Reshaping a minibinder against a UspA domain-containing protein

The target is a UspA domain-containing protein from Eubacteriales, possibly just one domain of it: MFSDSHRQVLVFVTDQFCCEALIHRGHQLALKNHTSLAVVSIQPKSRPAKGNAQALRYLRQVSQGYRTDMAICYHDDPIACACAYVDRADPLVIVTGAPRGSRFTQALAARYPAVPLIAVQAPPLSRAFAQRPFAHQRLGQVVRALS

The starting design is a 70-residue minibinder: MSLKEKLEEFMKEKGLKNWEAKSVELKEGLLWADVFDKKSKSNLEIVMFVKPGEPVEKALEIIAEVLEEL

Here is the predicted structure of the unmutated complex.
Amino acid sequence: MFSDSHRQVLVFVTDQFCCEALIHRGHQLALKNHTSLAVVSIQPKSRPAKGNAQALRYLRQVSQGYRTDMAICYHDDPIACACAYVDRADPLVIVTGAPRGSRFTQALAARYPAVPLIAVQAPPLSRAFAQRPFAHQRLGQVVRALS
Amino acid sequence: MSLKEKLEEFMKEKGLKNWEAKSVELKEGLLWADVFDKKSKSNLEIVMFVKPGEPVEKALEIIAEVLEEL
């Protein structure tokens, strides 16, 4: 598989521990395409900087383990936030947990038809979270913020 | 006072000795703050939407609050 080596794989996450699976998938894609990984966490601005700090610290550590620095974007319109970052980054591919039919994925696909978008559903908690001792984490939809 | 210097003032007020501000820019309503974590020796970028008419200083204060939690 061949790629443009300076265009990165771009992963959008929220503040949920299960987003680790999205970062892992993005890392595997980056390796296959001989490029690097960029991770952006999209957070709502209407609630002050009180997101799930434990999850954000964890996702930042996961990103650092894949030799990438995370960005955190605070915006109440996640589509606008993602578009601003895609315009700046010009990515090789976008990875998201948002469902294929969601407003988020449809808007990005419509605006960036030349950029492949991979909608990944993170695995249920049977394996990925059972091996991570983050007791008392709320375990709902894998990625809900972008739908 | 530059946007970076304003962020540094909030960081100093909160005692954030392990963070270093590298650049702060406001472009098209988005405040882009690049900071360095001296403890992990890694970069972090915080981007915050600032509505027209919102004081930029409030967004910078919130960024410092986020850094305090990380």

The binder's third strand lies alongside a target strand, with binder E45, V47 and F49 making backbone hydrogen bonds to target I72 and Y74. Its second strand reaches target R60, Y85 and R88, and its second helix meets target A49 and R57. All structures and binding effects here are computed, not measured. Each variant makes replacements in the best design so far and is compared with it.

What's the verdict on L44→K, where the binder's third strand rests against target I72? Very unfavourable, with much weaker predicted binding. The model no longer places the binder with confidence, so there are no new contacts to read. A charged side chain probably suits nonpolar I72 poorly, and L44 stays.

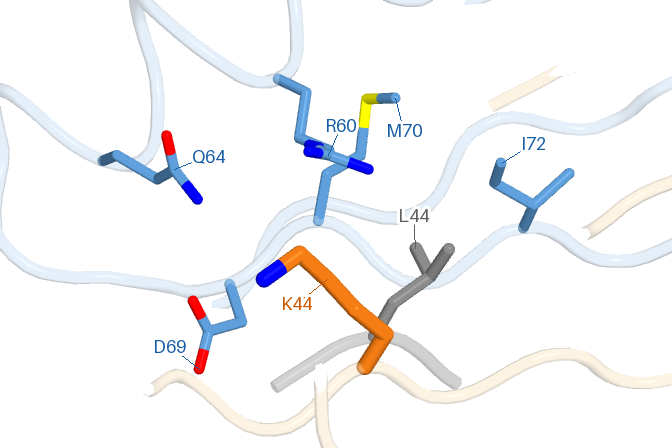
Binder L44→K near target R60, M70 and I72, with the old side chain gray, the new one orange and target residues blue. Here and below, any dashes link polar atoms that lie close in one sampled model; only those that persist from model to model count as bonds in the text.

Binder V66, in the second helix, touches target A49 and Y74. Is it true that V66→A would impair recognition? True, predicted recognition suffers. Alanine still meets Y74 but loses A49, probably filling this nonpolar space less well. Valine is retained.

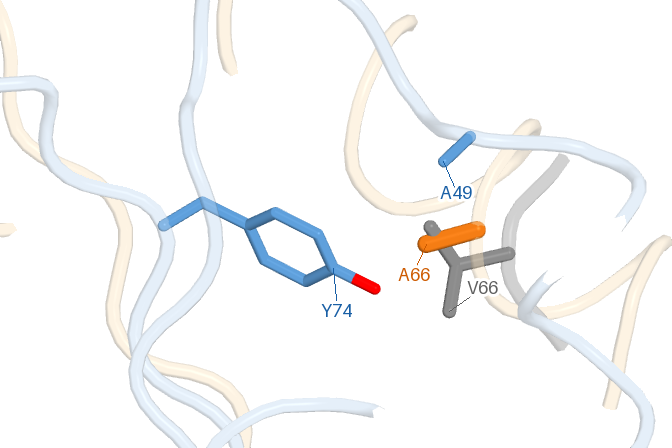
Binder V66→A with target A49 and Y74.

Binder F49, in the third strand, leans on target H75 and bonds through its backbone to target K45 and Y74. Is binding preserved, improved or reduced following F49→Q? Improved, the model predicts. Glutamine keeps those contacts, settles against K45 and hydrogen-bonds to the backbone of target D76, while binder K51 gains a salt bridge to D76. An amide seems to suit this polar patch better than a ring. Q49 is carried forward.

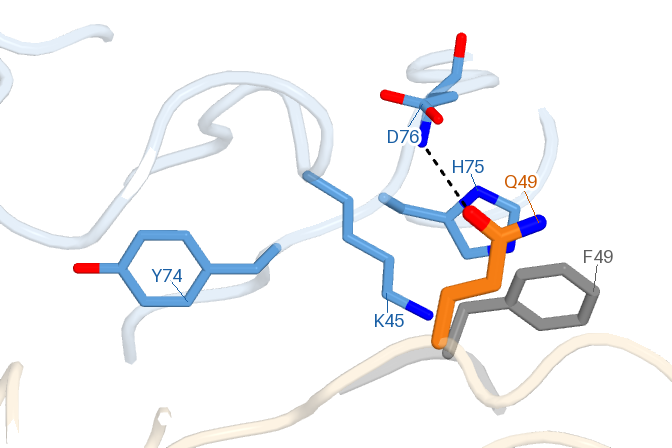
Binder F49→Q with target K45, Y74, H75 and D76.

How does the design fare with L44→V and I46→P, at third-strand positions touching target I72 and Y74 respectively? Predicted binding is far weaker. Valine still meets I72, but proline loses Y74 and only grazes I72, and binder E45 loses its salt bridge to target R88. Proline may distort the pairing strand, though the two effects cannot be separated. Neither is kept.

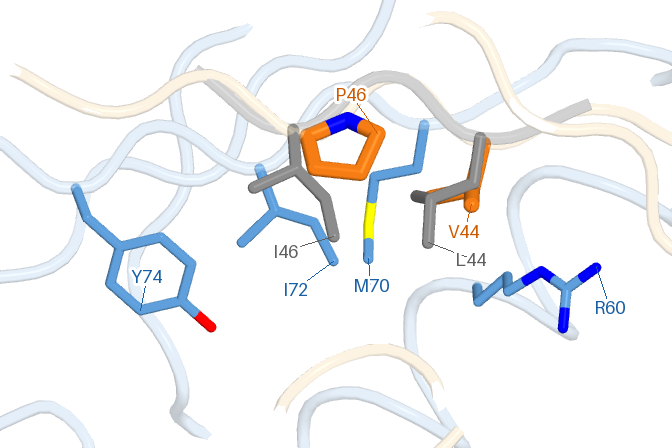
Binder L44→V and I46→P with target R60, M70, I72 and Y74.

The binder's loop residue S40 brushes target R60 and Q64, and its second-helix E69 makes a backbone hydrogen bond to target R57. Would S40→P with E69→R impair recognition? Yes, according to the prediction. Arginine keeps that bond and adds others to the backbone of target P48, A49 and G51, while proline only skims Q64. The contacts don't explain the decline, and the pair is dropped.

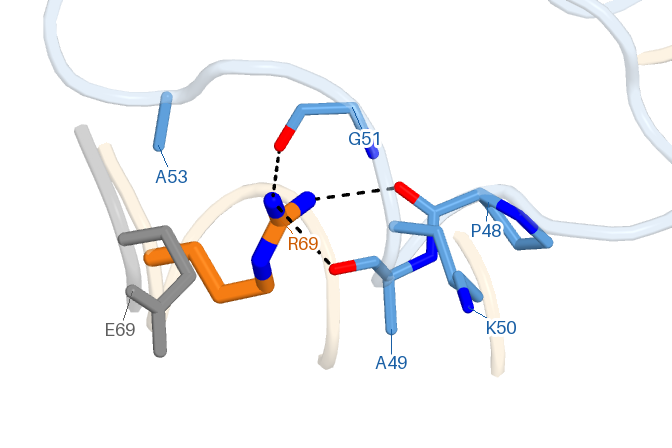
Binder E69→R with target P48, A49, G51 and A53.

Binder E45 touches target A71 and bonds to target I72, Y85 and R88, while binder Q49 reaches the backbone of target D76. Does binding hold, rise or fall following E45→W and Q49→M? It is predicted to fall. Strand pairing survives, but tryptophan loses the bonds to Y85 and R88, and methionine touches D76 without bonding. Losing polar partners at either position could be responsible, and neither replacement stays.

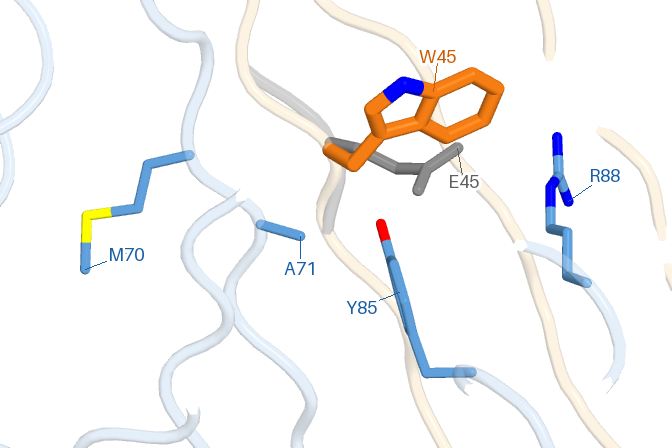
Binder E45→W with target M70, A71, Y85 and R88.

What's the verdict on S40→T, in the binder loop that brushes target R60 and Q64? Neutral, with predicted binding about the same. Threonine touches both just as lightly, so its extra methyl group apparently adds little. Serine remains.

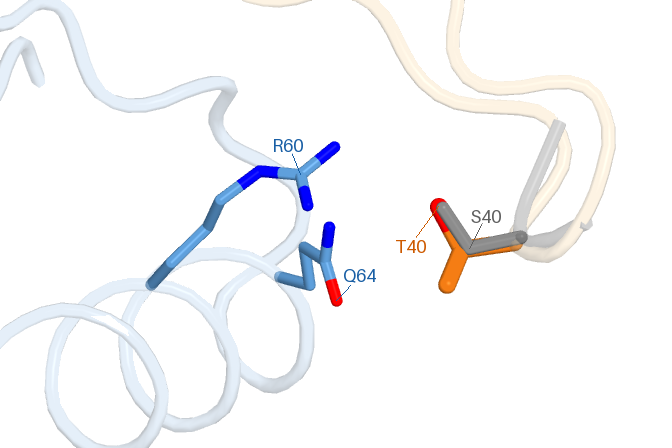
Binder S40→T with target R60 and Q64.

Binder L44 lies against target I72, and binder E45 bonds to target Y85 and R88. Would L44→N with E45→D impair recognition? Yes, severely, in the model. Aspartate keeps glutamate's contacts, but asparagine leaves I72 and bonds to target R60, which loses its hydrogen bond to binder S42. Given the lysine result, polarity at 44 is the likelier cause, although it is not isolated here. Both are discarded.

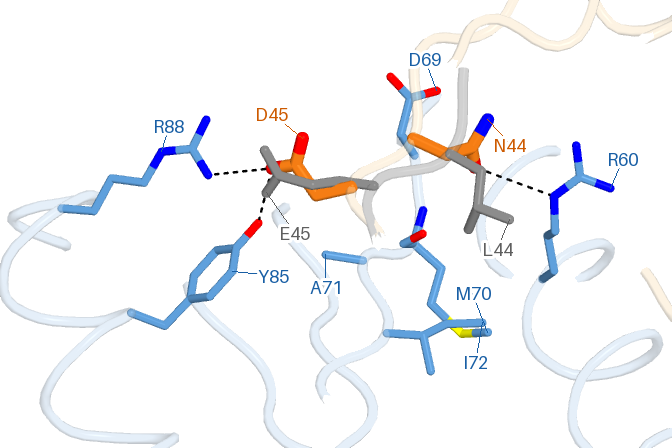
Binder L44→N and E45→D with target R60, I72, Y85 and R88.

Binder E69 holds target R57 through its backbone. Is binding preserved, improved or reduced following E69→A alone? Preserved, by the prediction. Alanine makes the same bond, suggesting that the glutamate side chain contributes little. The best design so far is unchanged.

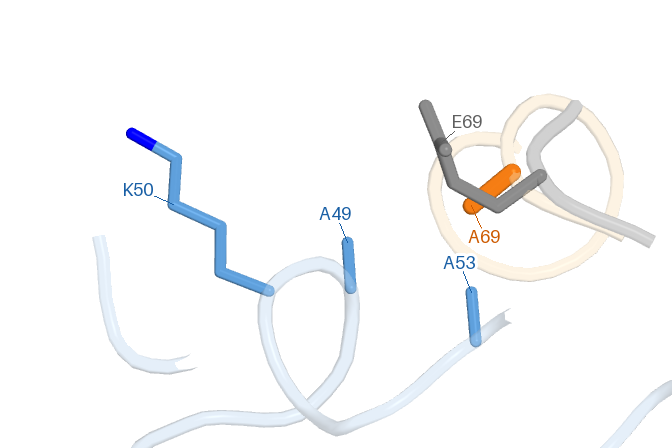
Binder E69→A with target A49, K50 and A53.

Binder E45 bonds to target Y85 and R88, whereas binder I62, in the second helix, has no lasting contact with the target. What's the verdict on E45→Q with I62→Q? Favourable, as predicted binding improves. Binder Q45 keeps Y85 and adds a backbone bond to target M70, and binder E25 takes over the salt bridge to R88. Binder Q62 hydrogen-bonds to the side chain and backbone of target K45. Binder N43 loses target D69, but longer strand pairing, the new anchor or both may outweigh that. The two replacements are carried forward together.

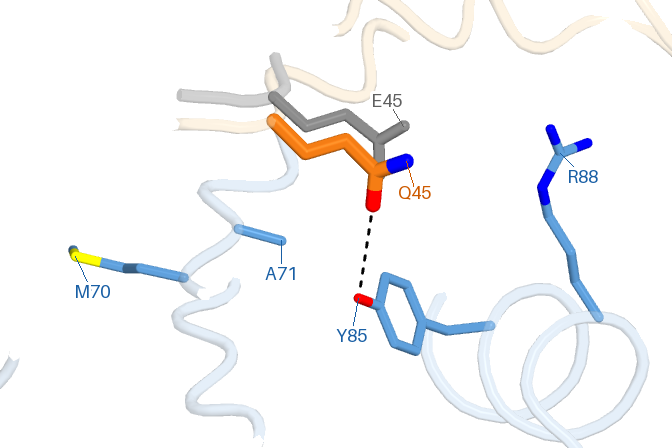
Binder E45→Q with target M70, A71, Y85 and R88.

Binder Q45 now bonds to target M70, I72 and Y85, and binder E69 still holds target R57. Would Q45→R with E69→P impair recognition? No, predicted recognition stays steady. Those bonds persist. Arginine adds contact with target F2 and a salt bridge to target D4, and proline touches target A53. Repulsion between the new arginine and nearby target R88 may offset the gains. Neither is adopted.

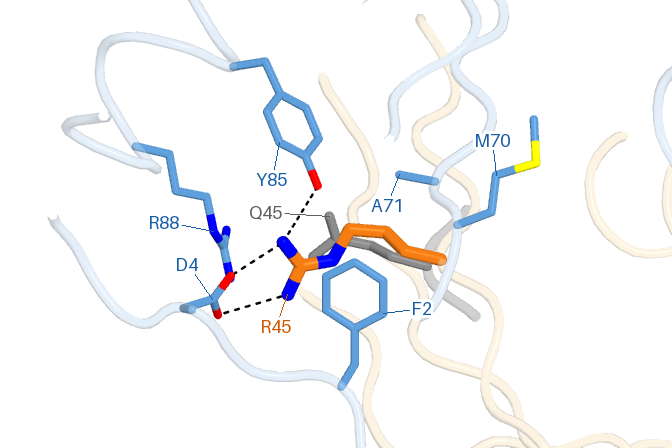
Binder Q45→R with target F2, D4, Y85 and R88.

What happens to binding following Q62→R and E69→A, at binder positions bonded to target K45 and R57 respectively? It is predicted to hold level. Arginine gives up K45 for a bond to the backbone of target S46 and contact with target P48, while alanine keeps R57. One hold on this target loop seems to substitute for another. Q62 and E69 remain.

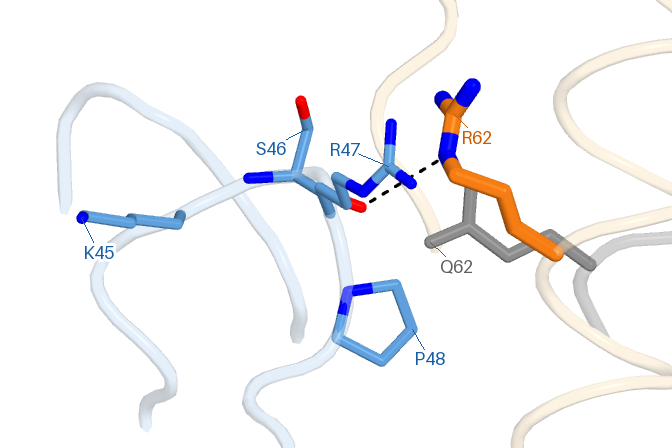
Binder Q62→R with target K45, S46 and P48.

How does E69→Y fare, at the binder position whose backbone meets target R57? Predicted binding is essentially unchanged. The bond persists and the ring finds no steady partner, again suggesting that the backbone does the work. Tyrosine is not taken up.

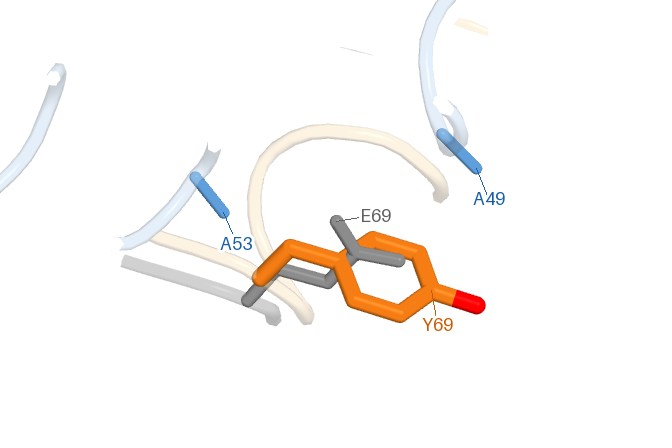
Binder E69→Y with target A49 and A53.

The binder's last residue, L70, lightly touches target L56, R57, R60 and I72. Would L70→F impair recognition? No, it is predicted to stay much the same. The ring sits more firmly against L56, R57 and I72, but binder W19 loses target R60, and binder S40 loses hydrogen bonds it had acquired to R60 and target Q64. These changes may cancel, and leucine stays.

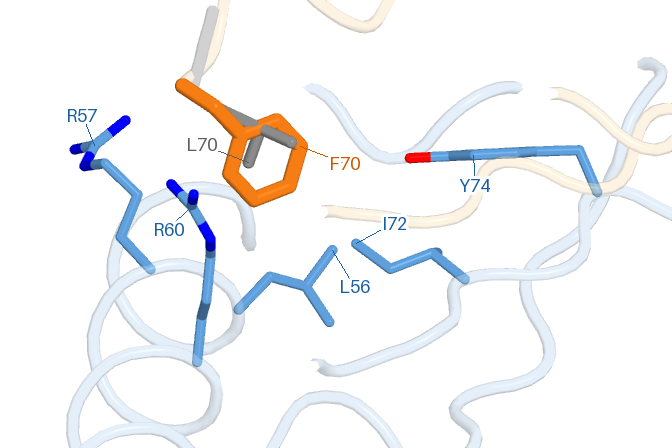
Binder L70→F with target L56, R57, R60 and I72.

Binder L30, in the second strand, grazes target H75 and A84, and binder V66 rests on target Y74. Is binding preserved, improved or reduced following L30→K and V66→L? Reduced, in the prediction. The binder shifts, neither new side chain keeps a stable contact, and binder E25 loses target R88. Leucine may fit poorly beside Y74, or lysine may be unwelcome near A84. Both are left behind.

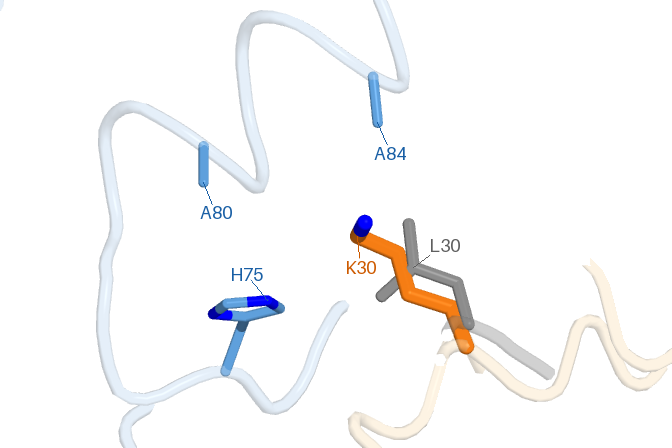
Binder L30→K with target H75, A80 and A84.

What's the verdict on S42→Q, where the binder's third strand hydrogen-bonds to target R60 and Q64? Neutral, with little change in predicted binding. Glutamine lies against Q64 but loses the hydrogen bonds, so they may be dispensable, or offset by new contact between binder L70 and target I72. Serine is kept.

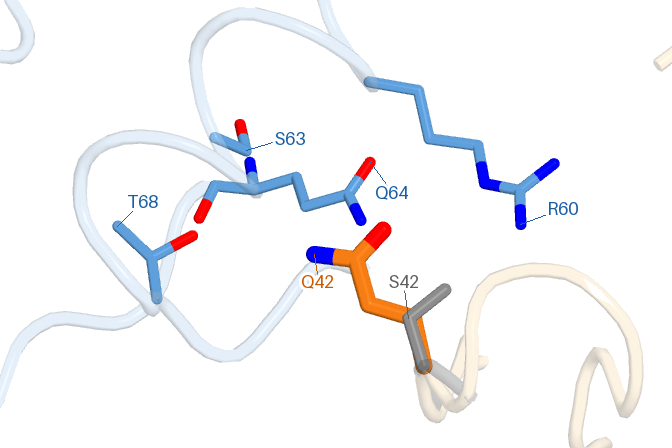
Binder S42→Q with target R60 and Q64.

The best design overall carries F49→Q, E45→Q and I62→Q. It has a confidently modelled interface and is predicted to bind far better than the start: MSLKEKLEEFMKEKGLKNWEAKSVELKEGLLWADVFDKKSKSNLQIVMQVKPGEPVEKALEQIAEVLEEL

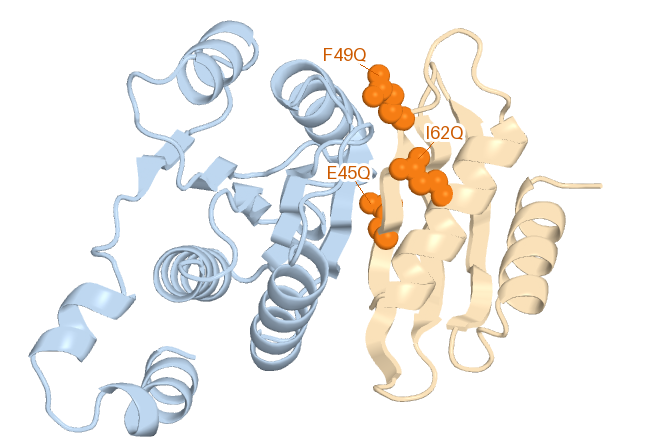
The final complex, with the target pale blue, the binder pale orange and side chains that differ from the start as orange spheres.

What does this target want from a binder? The predictions favor a strand whose positions 45, 47 and 49 pair with target M70, I72 and Y74, backed by nonpolar side chains: leucine at 44, isoleucine at 46 and valine at 66. Around that core they favor polar partners. Glutamine at binder 49 reaches target D76, and glutamines at binder 45 and 62, supported only as a pair, reach target Y85 and K45, with arginine tolerated at each in the combinations tried. Binder W32, E25 and D37 also meet target Y85, R88 and R60, but were never varied.

The predictions argue against lysine at binder 44 and alanine at 66. With less certainty, because these came in pairs, they also disfavor asparagine at 44, proline at 46, leucine at 66 and losing the side-chain hydrogen bonds at 45 and 49. Binder positions 42, 69 and 70 each accept a single replacement with little predicted effect, and extra contacts alone do not guarantee a predicted gain.